The surface of ribosomal protein bL25 covered by this nanobody spanned a basic helix, neighbouring strands and a loop bearing proline and phenylalanine. All structures and binding outcomes here were computed predictions, and none was measured experimentally.

Target sequence: MFKFKAEVRKEHGKGASRRLRHAGQFPAIIYGGTEPAISVVLDHNQIFNIQEKPEFYSEVLTIEVDGKAVKAKVQAVQRHPFKPKLVHMDFVRV

Starting nanobody: QVQLVESGGGLVQAGGSLRLSCAASGRTDSIYAMGWFRQAPGKERDIVAAIDWDDGDTYYADSVKGRFTISRDNAKNTVYLQMNSLKPEDTAVYYCNADWDGGVYYGPYSSWGQGTQVTVSS

Numbering ran sequentially along each chain, without an antibody scheme. Every change was made in the binder, and each step was compared with the baseline, the best design up to that point.

The first step put threonine in place of Trp100 and serine in place of Asp101, both in CDR3. Trp100 had hydrogen-bonded through its backbone to target Gln78, while Asp101 had bonded to target Ser17 and formed a salt bridge with Arg21. The design ranked better and became the baseline. Only the salt bridge was lost, and binder Gly102 and Gly103 gained backbone bonds to Gln78, suggesting that the loop sat closer to that strand.

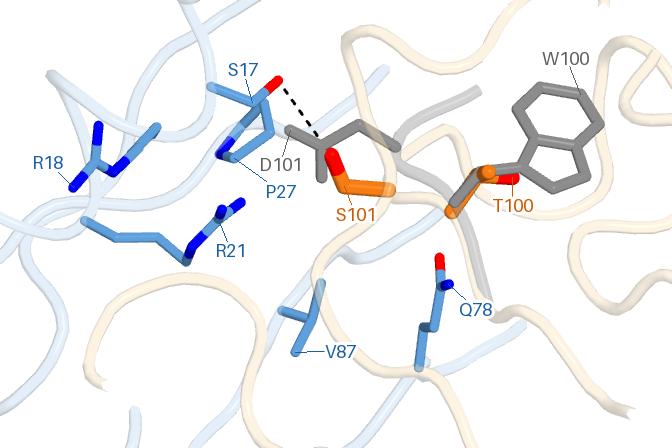
Threonine in place of Trp100 and serine in place of Asp101 near target Ser17, Arg21 and Gln78, with old side chains gray, new ones orange and target residues blue. Only one of the repeated predictions is pictured each time, with dashes for its possible hydrogen bonds; the description keeps to bonds found in a majority of the models.

Next came threonine in place of CDR1 Asp29, which had touched target Lys14, and valine in place of CDR3 Tyr105, which had rested against target Ile29, Tyr31 and Ala37 and bonded through its backbone to Asp90. This pair ranked far worse, with no reliable placement on the target. Valine may have been too short to cover the tyrosine's patch.

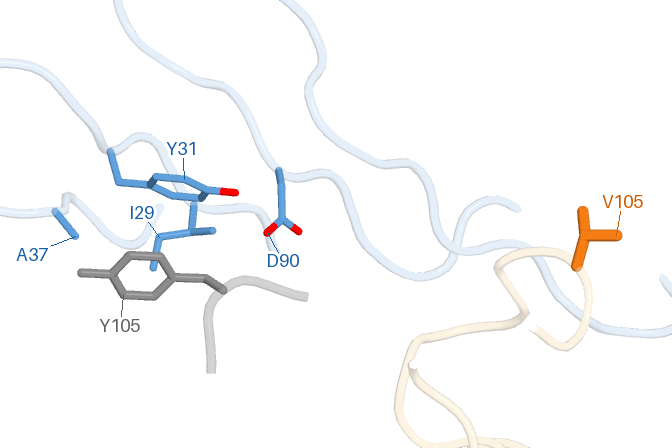
Valine in place of Tyr105, overlaid on the earlier pose, beside target Ile29, Tyr31, Ala37 and Asp90.

Arginine in place of Ala33, leucine in place of Ala50 and glutamate in place of Asp54 were tried together. The alanines had touched target Pro81 and Phe82, respectively, and CDR2 Asp54 had paired with target Arg18 and Arg21. The result ranked far worse, and its binding mode was uncertain. Larger side chains may have crowded the target loop.

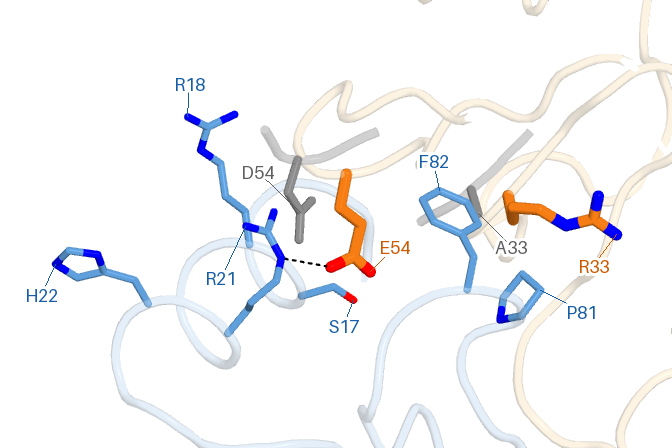
Glutamate in place of Asp54 and arginine in place of Ala33, with target Arg18, Arg21, Pro81 and Phe82.

Another step placed tyrosine at Asp54, threonine at Gly102 and leucine at Tyr106, whose target partners had been the two arginines, Gln78 and Ile29, respectively. It ranked far worse and gave no dependable pose. Removing a negative charge opposite the basic helix was one plausible cause.

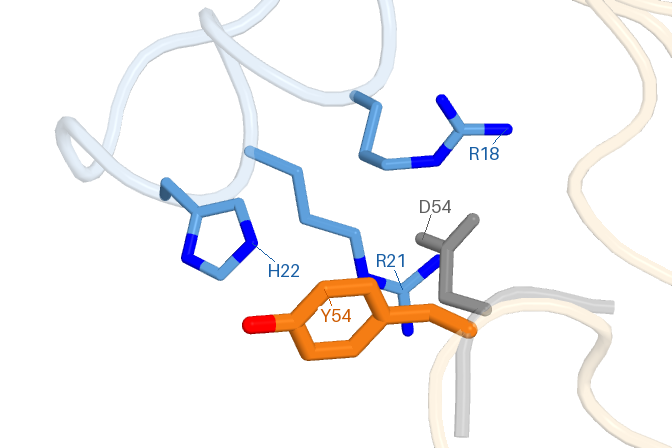
Tyrosine in place of Asp54, near target Arg18, Arg21 and His22.

Glutamate in place of Asp55, aspartate in place of Ser101 and tryptophan in place of Gly102 followed. The old residues had engaged target Lys83, Ser17 and Gln78, respectively. The combination ranked better and was carried forward. Glu55 kept the Lys83 salt bridge and Asp101 restored the one to Arg21, while Trp102 only grazed target Gln78 and His88, and binder Tyr32 lost Gln78. The recovered charge pair may have helped, although the first step had improved without it.

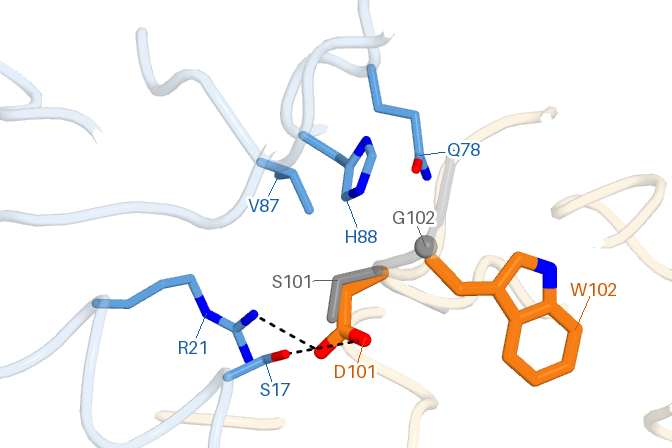
Aspartate in place of Ser101 and tryptophan in place of Gly102, with target Ser17, Arg21, Gln78 and His88.

CDR3 then received valine in place of Thr100, leucine in place of Asp101 and phenylalanine in place of Tyr105. These positions had contacted target Gln78, the Ser17 and Arg21 pair, and the patch around Ile29, respectively. The variant ranked far worse and could not be placed with confidence. Leucine, unlike serine or aspartate, offered no side-chain hydrogen bond to Ser17, a possible cost.

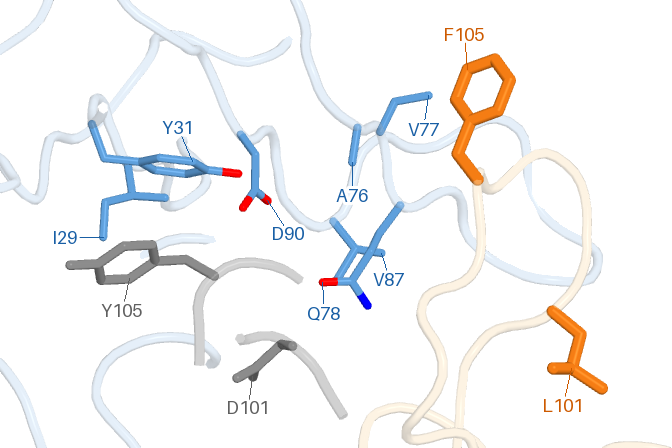
Phenylalanine in place of Tyr105 and leucine in place of Asp101, overlaid on the earlier pose, with target Ile29, Tyr31, Gln78 and Asp90.

The next step used isoleucine in place of Ala33, glutamate in place of Asp99 and tyrosine in place of Thr100. Ala33 had touched target Pro81, Asp99 had lacked a stable partner, and Thr100 had bonded to target Gln78. The design ranked better, becoming the baseline. In a shifted pose, Ile33 met both His80 and Pro81, Glu99 bonded to Gln78, and Tyr100 kept the backbone bond. Binder Asp54, Glu55 and Trp102 gained target Lys14, His22 and Ala76, respectively, while binder Asp29 and Tyr32 lost contacts. The longer side chains at 33 and 99 probably bridged gaps.

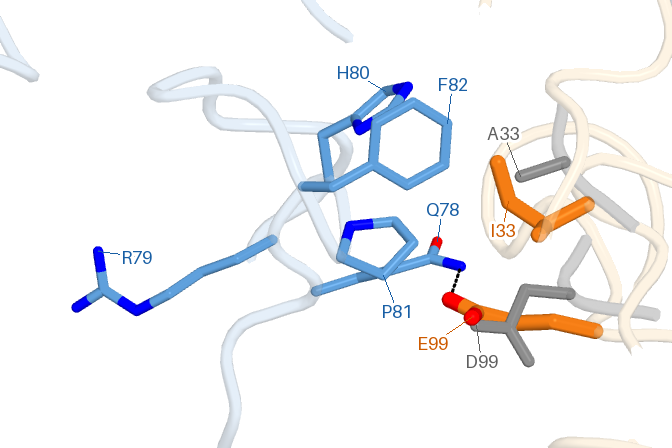
Isoleucine in place of Ala33 and glutamate in place of Asp99, with target Gln78, His80 and Pro81.

Leucine in place of Ile33 was combined with threonine in place of Ile51 and asparagine in place of Asp54. Ile33 had lain against target His80 and Pro81, Ile51 had brushed Phe82, and Asp54 had paired with Lys14. This set ranked far worse. Leu33 traded His80 for Phe82, Thr51 remained marginal, and Asn54 touched target Arg18 without a salt bridge. Both altered branching and lost charge could have mattered.

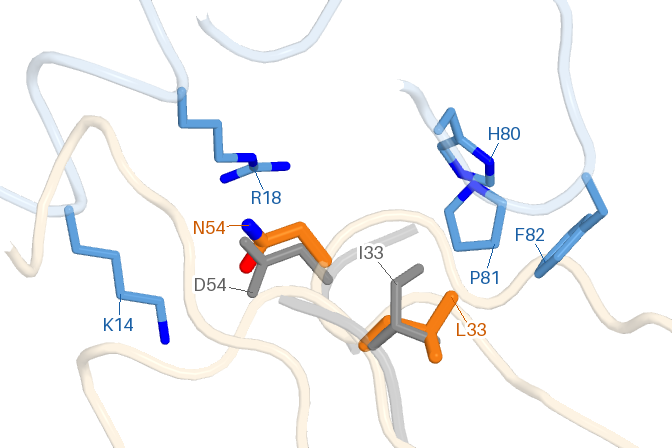
Leucine in place of Ile33 and asparagine in place of Asp54, with target Lys14, Arg18, His80 and Phe82.

Methionine then replaced Tyr32, which had contacted target His80 and Val87, and arginine replaced Tyr100, a backbone partner of target Gln78. The ranking was far worse. Met32 retained only Val87, and although Arg100 kept its backbone bond, binder Glu99 lost Gln78. The ring at 32 may have been needed to meet His80.

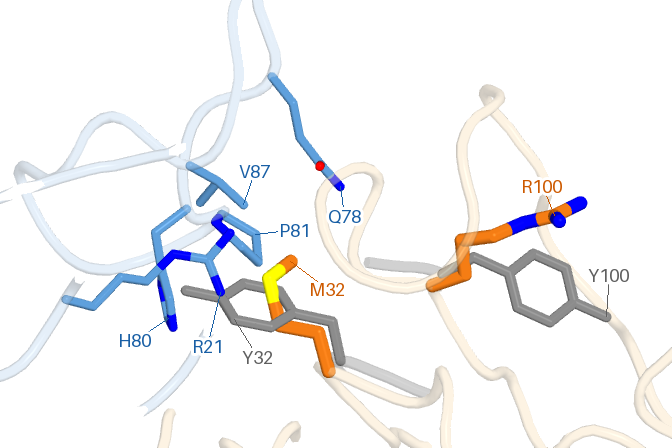
Methionine in place of Tyr32 and arginine in place of Tyr100, with target Gln78, His80 and Val87.

A further step introduced arginine in place of Trp53, histidine in place of Tyr100 and glutamate in place of Gly103. Trp53 had skimmed target Lys14, Tyr100 had bonded to Gln78, and the Gly103 backbone had bonded to Arg9 and Ser17. The design ranked far worse, leaving the pose unresolved. A side chain at 103 may have disrupted that close backbone approach.

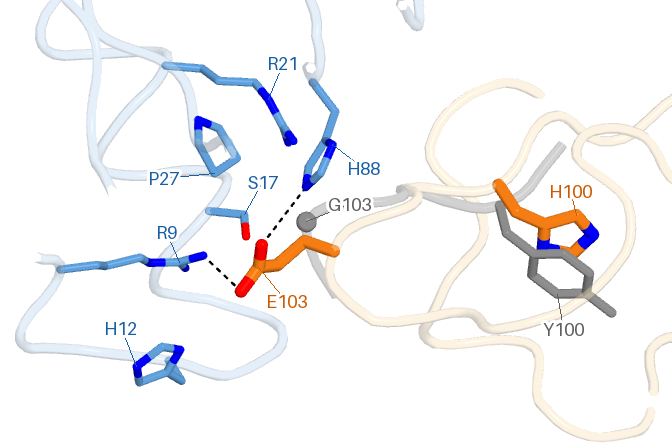
Glutamate in place of Gly103 and histidine in place of Tyr100, with target Arg9, Ser17 and Arg21.

Serine in place of Glu55, threonine in place of Tyr59 and lysine in place of Tyr106 came next. Glu55 had engaged target Arg18 and His22, Tyr59 had lain against Phe82, and Tyr106 had no persistent contact by then. These changes ranked far worse. The pose moved, Ser55 bonded to target Lys83 instead, Thr59 still touched Phe82, and Lys106 found no partner. Losing an acidic anchor on the helix was a likely contributor.

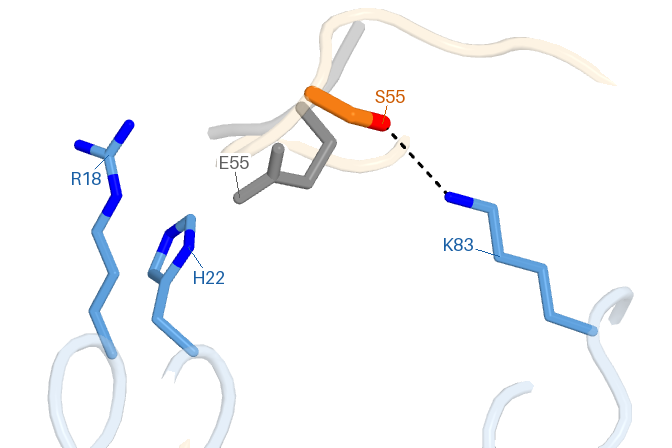
Serine in place of Glu55, with target Arg18, His22 and Lys83.

Glutamate was then put in place of Thr58, leucine in place of Gly103 and alanine in place of Val104. Thr58 had grazed target Phe82, Gly103 had bonded to Arg9 and Ser17, and Val104 had touched Gly13 and Lys14. The outcome was a far worse ranking. Glu58 stayed peripheral, but Leu103 moved to target Ala28, Ile29 and His88, and Ala104 bonded to Asp90. Binder Trp102 lost target Ala76 and Val77, suggesting that CDR3 had been rerouted unfavorably.

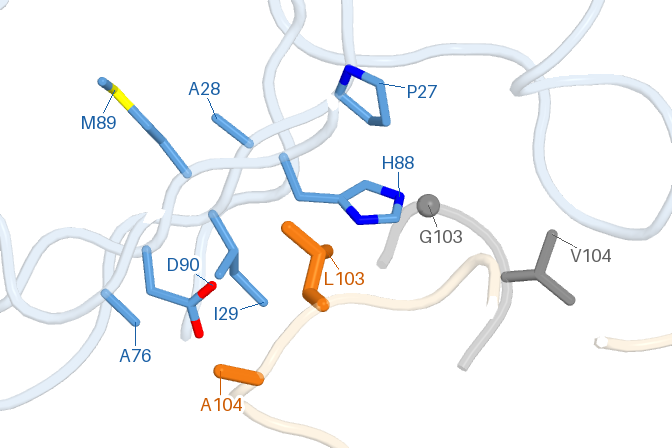
Leucine in place of Gly103 and alanine in place of Val104, with the old binder overlaid on the new pose, near target Ala28, Ile29, His88 and Asp90.

Leucine in place of Ala50 accompanied glutamate in place of Asp101 and lysine in place of Trp102. Ala50 had touched target Phe82, Asp101 had paired with Arg21, and Trp102 had covered Ala76, Val77, Gln78 and His88. The variant ranked far worse. Leu50 added Pro81, Glu101 kept Arg21, and Lys102 formed a salt bridge with target Asp90. These gains apparently did not replace the tryptophan's broad coverage.

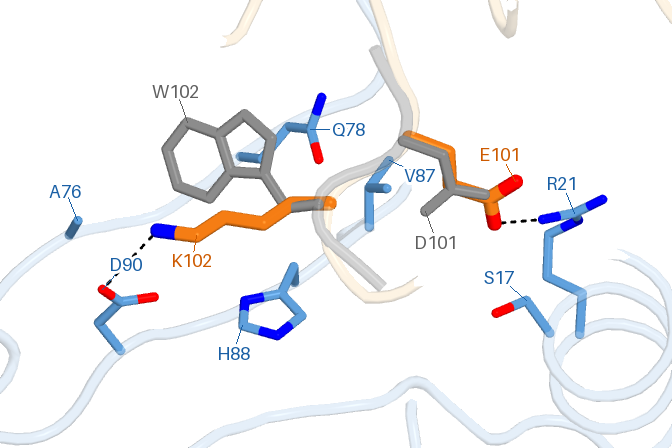
Lysine in place of Trp102 and glutamate in place of Asp101, with target Arg21, Ala76, His88 and Asp90.

Another combination had leucine in place of Ile33, phenylalanine in place of Tyr100 and proline in place of Val104. The originals had contacted target His80 and Pro81, Gln78, and Gly13 and Lys14, respectively. It ranked far worse. In the shifted pose, Leu33 again exchanged His80 for Phe82, Phe100 kept its backbone bond, and Pro104 moved to target Ala76 and Asp90. Proline's rigidity may have redirected the loop.

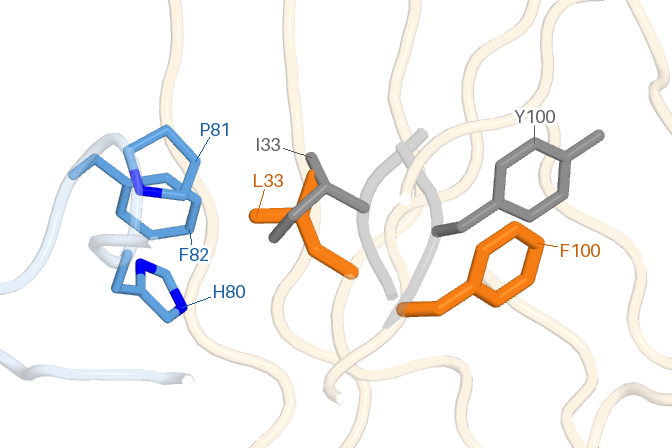
Leucine in place of Ile33 and phenylalanine in place of Tyr100, with target His80, Pro81 and Phe82.

Glutamate in place of Asp101, glycine in place of Trp102 and alanine in place of Gly103 altered the stretch that had held target Arg21, the strands around Gln78, and Arg9 and Ser17. This step ranked far worse, and the pose shifted. Glu101 engaged target Ser17, Arg21 and Pro27, but Gly102 kept only the Gln78 backbone bond and Ala103 made glancing contacts. Losing the ring and the glycine's bonds probably loosened CDR3.

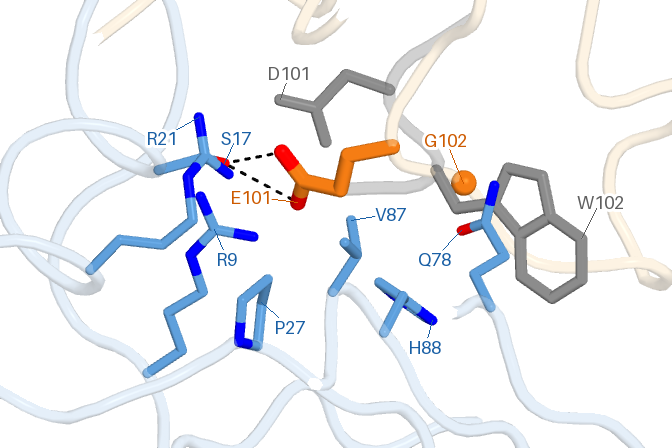
Glutamate in place of Asp101 and glycine in place of Trp102, with target Ser17, Arg21, Gln78 and His88.

Leucine in place of Tyr32 was tested with tyrosine in place of Ala50 and tryptophan in place of Thr58. Tyr32 had met target His80 and Val87, Ala50 had touched Phe82, and Thr58 had only brushed it. The design ranked far worse. Leu32 lost His80, Tyr50 added Pro81, Trp58 stayed marginal, and binder Glu99 lost target Gln78. The parallel with methionine at 32 again suggested a role for the ring.

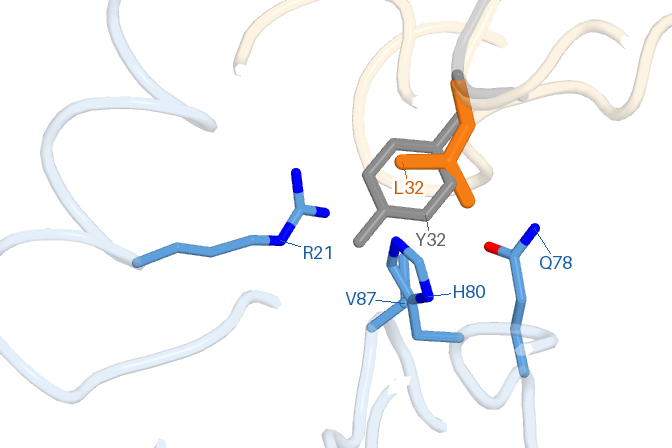
Leucine in place of Tyr32, with target Gln78, His80 and Val87.

The best design came from the seventh step and ranked far better than the start, with a confidently predicted interface. It carried Ile33, Glu55, Glu99, Tyr100 and Trp102.

Final nanobody: QVQLVESGGGLVQAGGSLRLSCAASGRTDSIYIMGWFRQAPGKERDIVAAIDWDEGDTYYADSVKGRFTISRDNAKNTVYLQMNSLKPEDTAVYYCNAEYDWGVYYGPYSSWGQGTQVTVSS

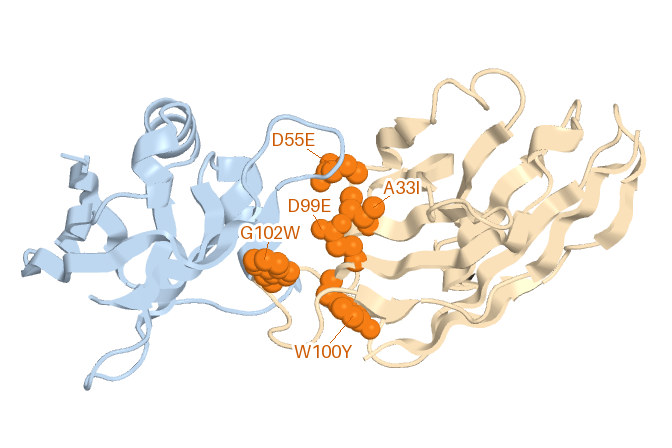
The final complex, with the target pale blue, the binder pale orange and side chains that differ from the start as orange spheres.

No change was tested alone, so preferences at single positions remained inferences. The predictions favored acidic binder residues opposite the target's positive charges: Asp54 at Lys14, Glu55 at Arg18, Asp57 at Lys83 and Asp101 at Arg21. Around target His80, Pro81 and Phe82, they favored aromatic Tyr32 and Tyr59, branched Ile33, small Ala50 and a hydrogen bond from Asp52. Target Gln78 was best served by binder Glu99 and the backbones of Tyr100 and Trp102, whose large ring also covered the adjacent strands. Binder Gly103 and Val104 suited the target surface from Arg9 to Ser17. The predictions argued against replacing Asp54, enlarging Ala50 or Gly103, using leucine at 33, or removing the rings at 32 and 102, even when the replacements made new contacts.